# Reading a Nanobody Interface with TonB

The target is the energy transducer TonB from Gammaproteobacteria.

Target sequence: MRILSLLSISLLALSGCASKQEVYLTQSPIKVELQDLQDYWVQTSEDFRFSLKPHIDVPKIGGYVQINYLIDSNGEIFNPTIVESSPEGEWDLIALKALSKLEYVPSESNTLKIPVYVTSEISFQSR

Starting nanobody, numbered sequentially along the chain: QVQLVESGGALVQPGGSLRLSCAASGFSVRSRTMRWYRQAPGKEREWVAGILGGENIASYEDSVEGRFTISRDDARNTVYLQMNSLKPEDTAVYYCTKRRPGDPPGPIEYYWGQGTQVTVSS

In silico complex, binder last:
């Protein structure tokens, strides 16, 4: 009597949640090295080279930013995290903006739309 | 059911401003990557602006950066495109989009609104 009532409540509470997540995953994400990314996801059109507006300050010294992120089964980017940058902090926002311009589609071999975590590096030329 | 309804398009003079709205229903804009596209007469749709899901990181096509601002209002479940310093080349139908889940295999698909016409005429 007591156990059956608790199970019924728990089952009803769980039944409505699965389809509401923003992140779309056909399976648990796998970690992929950058050199292997093209076996799973391919950029559609965006170039990582920046076109900067005159009113935006550009750091004078070159550098790089490494960003870890999820590509979900829709090719959408989630969870961008700065792993490393040099000079520290100088290019971080510009690199995140560049990342947010990317559109990914599954590669021909990725018919299951396998979601991946990858770390990409965005490099900036010195002035 | 997912719906996107764009509004706010108008005829404006060069140098003018407009704010476009994209009212969403059937999902929350808070955690979703949302995008604006535009299509000028006789041309293909082109990306204009995007804002990452769960983050306030926005990006823009080069010709509109500094003039356009994408934002979202979670309470109204609405995405905005503030367009300043409008030019005749900004004339287009503007669409709000989000990606939709697709069954594997198959291409990535989008939900689209009906669009809103922006005309910049001198």

Every structure and binding outcome here is a prediction from modeled complexes, not a measurement.

## The CDR1 and CDR2 loops

Problem: In round 1, what happens when L52N puts a polar amide into the binder's CDR2?

Solution: The swap is predicted to be very harmful, and the starting design remains the parent sequence. Leu52 rests against TonB's helical Ser100, whereas the asparagine variant has no reliable modeled placement. The side chains are similar in size, which suggests that nonpolar character matters.

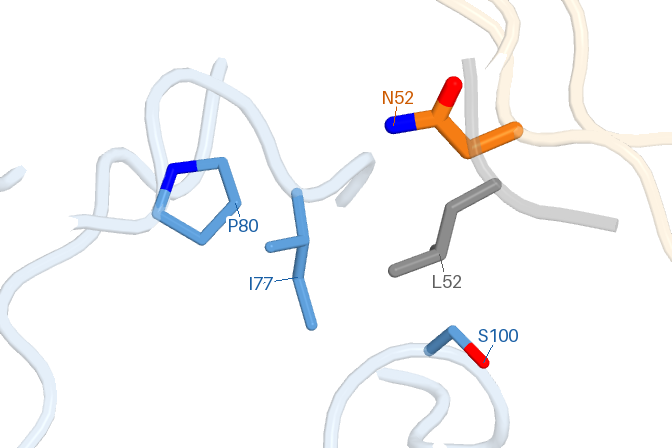
L52N near TonB's Ile77, Pro80 and Ser100, with the old side chain gray, the new one orange and target residues blue. Each close-up shows one of several predicted models, with close polar atoms joined by dashes; the text goes by what most predictions agree on, which may be fewer bonds.

Problem: Round 2 removes a charge from each of CDR1 and CDR2. How does R32F/E55S fare?

Solution: It is predicted to bind far more tightly and becomes the parent sequence. Arg32 only grazes TonB's Lys20, Gln21 and Glu22, while Phe32 lies against its Asn74 and Glu76. Ser55 gives up Glu55's contact with target Pro80. The binder shifts, bringing its Arg30 into a salt bridge with target Glu22 and its Ser31 into a hydrogen bond with that residue's backbone. The flat ring may seat CDR1 better, but neither swap is tested alone.

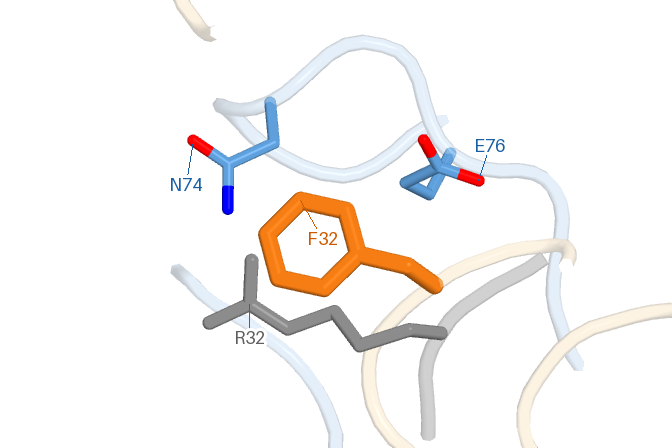
R32F beside TonB's Asn74 and Glu76, with the old binder overlaid on the new pose.

Problem: What do lysines in CDR2 and CDR3, L52K/D103K, do in round 3?

Solution: A large predicted loss follows, so both are dropped. In the parent sequence, Leu52 touches TonB's Ile77, Pro80 and Ser100, and Asp103 forms a salt bridge with target Lys113. The variant has no dependable pose. A charge in a largely nonpolar patch, repulsion between lysines, or both could be responsible.

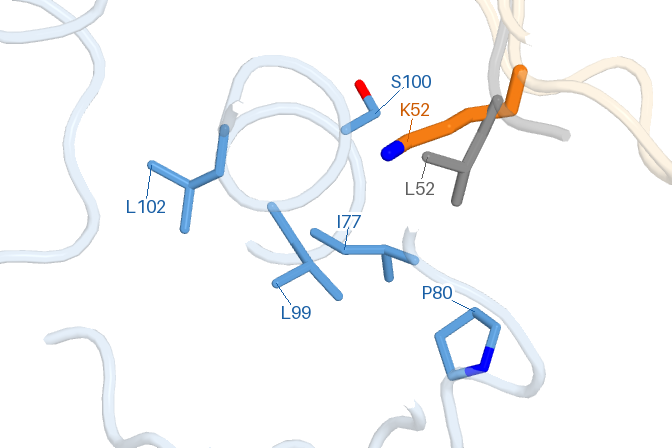
L52K among TonB's Ile77, Pro80, Leu99, Ser100 and Leu102.

## Around TonB's Glu103 and Tyr104

Problem: How does the binder respond to a shorter CDR3 side chain, R99T, in round 4?

Solution: The swap is expected to reduce affinity sharply and is discarded. Binder Arg99 hydrogen-bonds to the backbone of target Tyr104. Threonine is probably too short to reach it, and no convincing complex emerges.

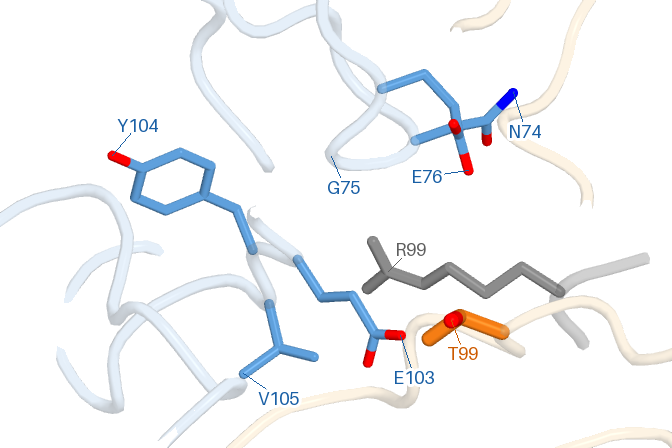
R99T near TonB's Glu76, Glu103 and Tyr104.

Problem: Round 5 trades charge for a ring in CDR1. What comes of R35Y?

Solution: Much weaker binding is predicted, and the parent sequence stands. Its Arg35 forms a salt bridge with target Glu103. Neutral tyrosine cannot supply that pairing, which may explain why the variant cannot be placed with confidence.

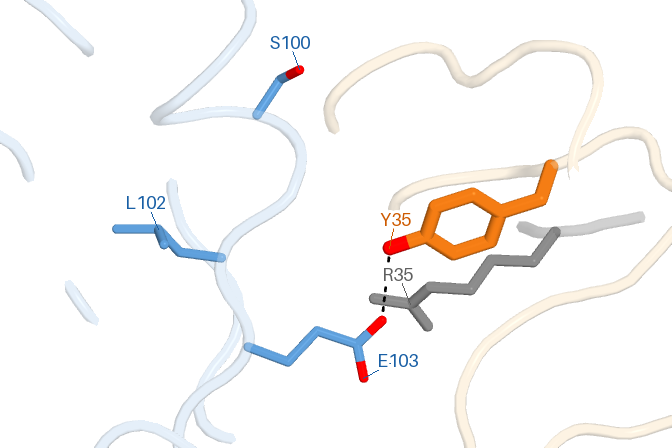
R35Y beside TonB's Ser100, Leu102 and Glu103.

Problem: What about an amide in CDR3, R99N, in round 6?

Solution: This is a large predicted loss, so binder Arg99 stays. Its bond to the target's Tyr104 backbone gives way to an uncertain pose. Asparagine, like threonine, can donate hydrogen bonds, so the missing property is probably length or positive charge.

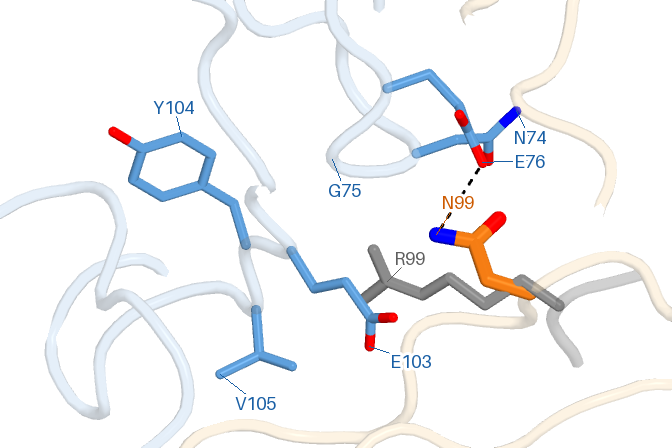
R99N near TonB's Asn74, Glu103 and Tyr104.

## Along CDR3 and CDR1

Problem: In round 7, P105G loosens the CDR3 backbone. Which way does binding move?

Solution: The swap is predicted to be helpful and joins the parent sequence. Pro105 merely brushes target Glu108, while Gly105 makes a backbone-to-backbone hydrogen bond with target Pro106. Glycine has the backbone NH that proline lacks, and its flexibility may help the loops fit together. Binder Pro104 gains contacts with TonB's Glu108 and Asn110. Target Lys113 loses its salt bridge to binder Asp103 but bonds to the binder's Gly102 backbone.

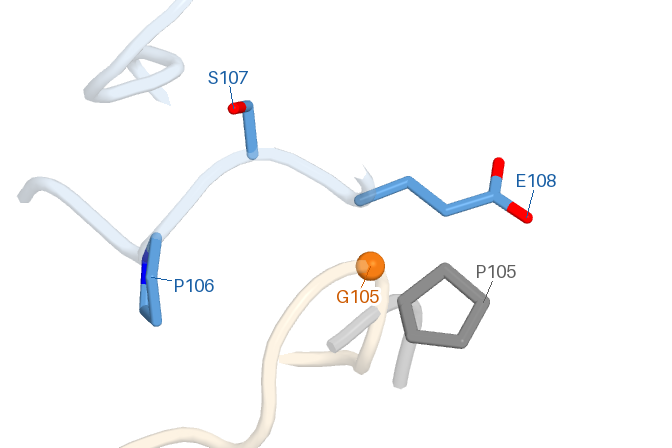
P105G alongside TonB's Pro106, Ser107 and Glu108.

Problem: What is the effect of trimming a CDR1 side chain with R30A in round 8?

Solution: The variant is predicted to bind more weakly and is set aside. Arg30 lies against target Glu22 and pairs with its charge, while Ala30 only skims target Phe78. Binder Ser31 gains packing against Glu22, apparently too little to replace the salt bridge.

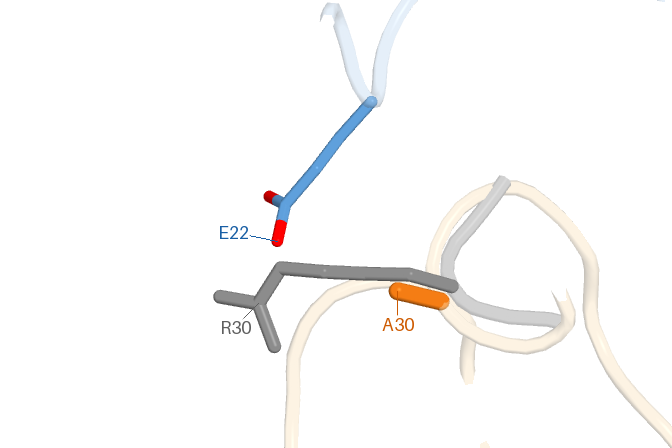
R30A next to TonB's Glu22.

Problem: Round 9 adds hydrophobic bulk to CDR3. What does G102I/P104L do?

Solution: The pair is predicted to be harmless but brings no clear gain, and is not kept. Ile102 touches target Val105 in place of Gly102's backbone bond to target Lys113. Leu104 retains Pro104's contacts with TonB's Pro106 and Thr111 but loses Glu108 and Asn110. The gains and losses may cancel.

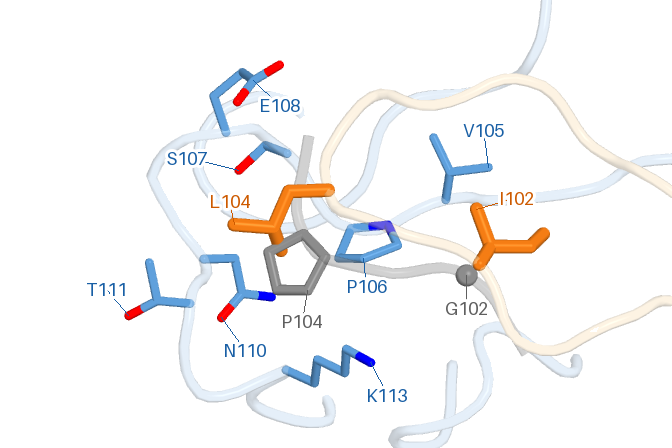
G102I/P104L near TonB's Val105, Pro106, Thr111 and Lys113.

Problem: F32Y adds one hydroxyl to CDR1 in round 10. Does it matter?

Solution: It is expected to reduce affinity greatly, so Phe32 is retained. The ring leaves TonB's Asn74 and Glu76 for its Glu22 and Phe78, and Tyr32 hydrogen-bonds to the Glu22 backbone. Binder Thr33 loses its backbone bond to target Glu76. The hydroxyl seems to draw the loop into a poorer arrangement.

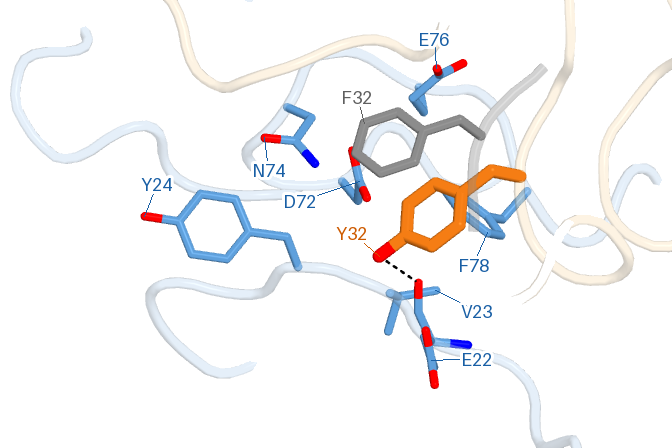
F32Y among TonB's Glu22, Asn74, Glu76 and Phe78.

## The surface near TonB's Glu103 and Val105

Problem: With Gly105 now in the binder, how does the CDR1 swap R35Y fare in round 11?

Solution: Again it is predicted to be very harmful and is rejected. With Arg35's salt bridge to target Glu103 gone, no trustworthy pose appears. The altered CDR3 apparently cannot compensate.

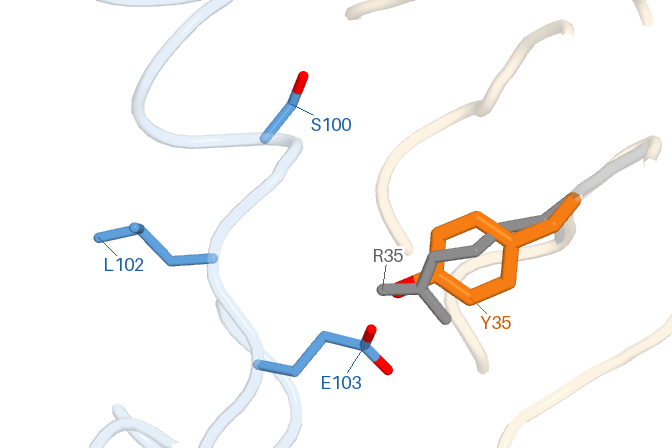
R35Y overlaid on the earlier pose, near TonB's Ser100, Leu102 and Glu103.

Problem: In round 12, what follows from making a CDR3 aromatic side chain aliphatic with Y110L?

Solution: The predicted loss is large, and the parent sequence is unchanged. Its Tyr110 both presses against target Glu103 and hydrogen-bonds to it. Leucine has neither ring nor hydroxyl, a plausible reason why its complex is left unresolved.

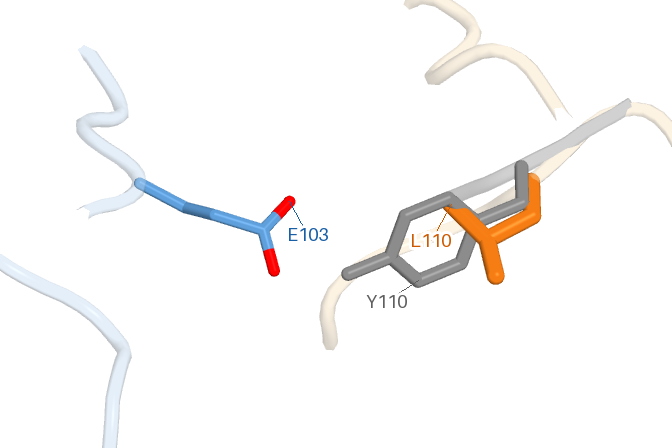
Y110L overlaid on the earlier pose, beside TonB's Glu103.

Problem: Round 13 constrains CDR3 with I108P. What changes?

Solution: Predicted binding stays about level, and Ile108 is kept. Both residues touch target Thr44, but proline contacts TonB's Val105 instead of Glu103. Binder Arg99 picks up packing against Glu103, while binder Gly102 loses its bond to target Lys113. Either nonpolar side chain seems adequate.

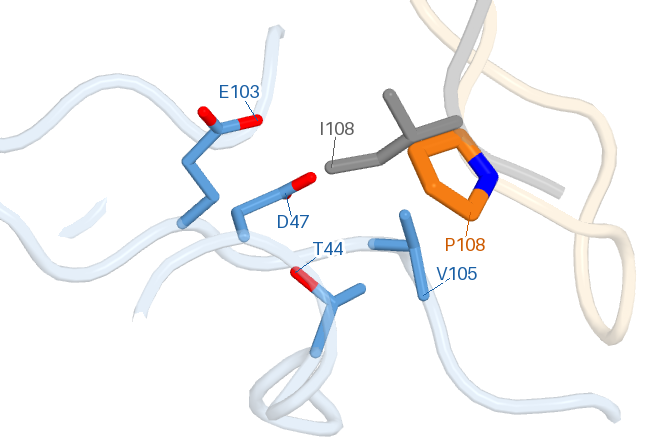
I108P near TonB's Thr44, Glu103 and Val105.

Problem: How does a hydrophobic swap in CDR3, R99I, perform in round 14?

Solution: It is predicted to bind far more weakly and is dropped. Isoleucine's side chain cannot reproduce Arg99's hydrogen bond to the target's Tyr104 backbone, and the pose is uncertain. All three replacements are shorter and uncharged, pointing to a need for reach, charge or both.

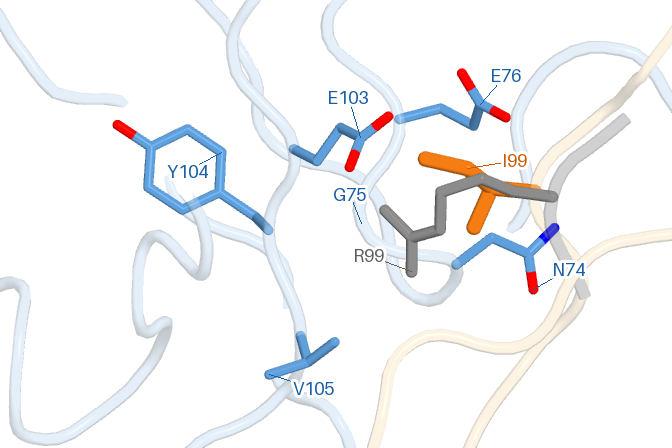
R99I near TonB's Glu103, Tyr104 and Val105.

## Around TonB's Phe78

Problem: What happens in round 15 when S31V puts a branched, nonpolar side chain into CDR1?

Solution: The swap is predicted to be harmful, so Ser31 remains. Valine exchanges serine's bond to the target's Glu22 backbone for packing against TonB's Glu22 and Phe78. Binder Phe32 leaves target Asn74 and Glu76, and binder Thr33 loses its backbone bond to Glu76. The resemblance to F32Y suggests that this CDR1 arrangement matters.

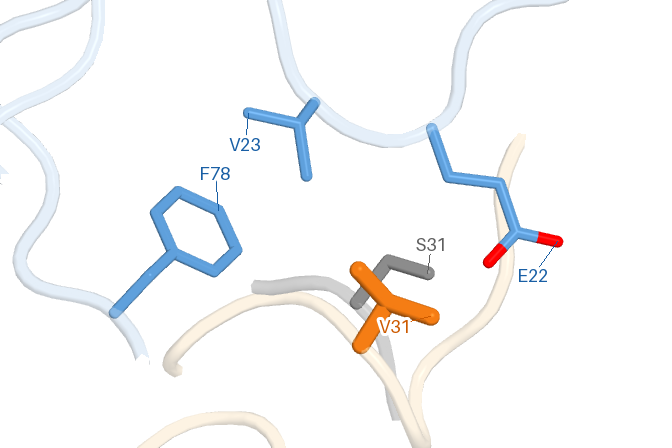
S31V near TonB's Glu22, Val23 and Phe78, with the old binder overlaid on the new pose.

Problem: In round 16, G53P stiffens CDR2. What is the result?

Solution: It is expected to enhance affinity and is carried forward. Gly53 scarcely reaches TonB's Ile77 and Phe78, whereas Pro53 sits against Phe78. Binder Ser55 and Ile57 take over from Leu52 in touching target Pro80, and Ile57 also meets target Ser100. Proline may steady the loop while offering the aromatic ring a nonpolar surface.

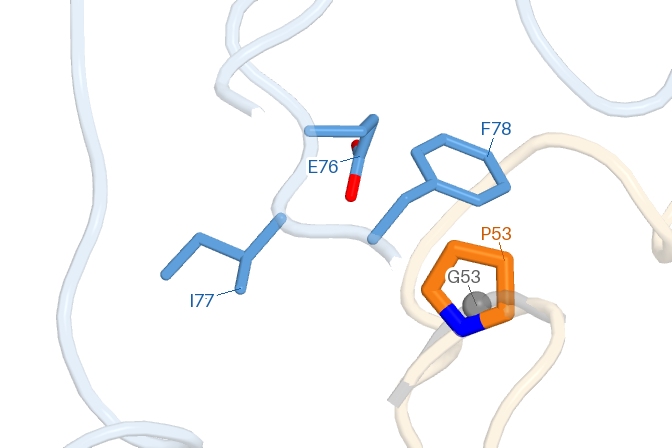
G53P beside TonB's Glu76, Ile77 and Phe78.

## The whole interface

The best design in the series carries R32F/G53P/E55S/P105G and is predicted to bind far more tightly than the start.

Its sequence: QVQLVESGGALVQPGGSLRLSCAASGFSVRSFTMRWYRQAPGKEREWVAGILPGSNIASYEDSVEGRFTISRDDARNTVYLQMNSLKPEDTAVYYCTKRRPGDPGGPIEYYWGQGTQVTVSS

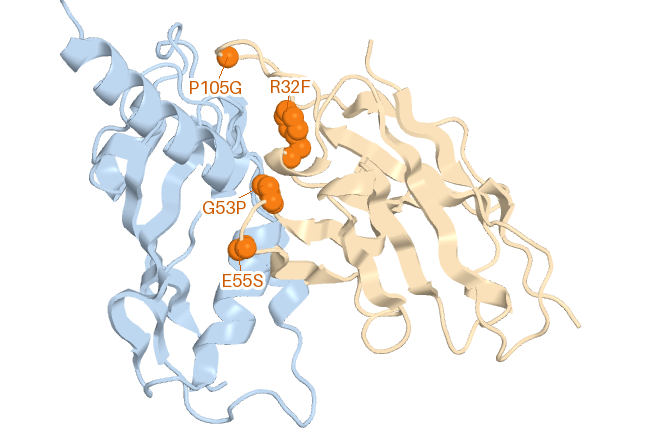
The final complex, with TonB pale blue, the binder pale orange and side chains that differ from the start as orange spheres.

Around TonB's Glu103 and Tyr104, the predictions favor long, positive Arg35 and Arg99 on the binder, together with hydrogen-bonding Tyr110. In CDR1, they favor positive Arg30 and small, polar Ser31 facing target Glu22, with the Phe32 ring and Thr33 hydrogen bonds at target Glu76.

In CDR2, they favor nonpolar Leu52 and Pro53 against TonB's Ile77 and Phe78. In CDR3, they favor Gly105 for backbone pairing, while binder positions 102, 104 and 108 tolerate the nonpolar swaps tried.

The predictions argue against shortening and neutralizing binder Arg30, Arg35 or Arg99, making position 52 polar, or putting leucine at 110. They also disfavor CDR1 swaps that pull the ring at position 32 away from TonB's Asn74 and Glu76, even when new contacts form.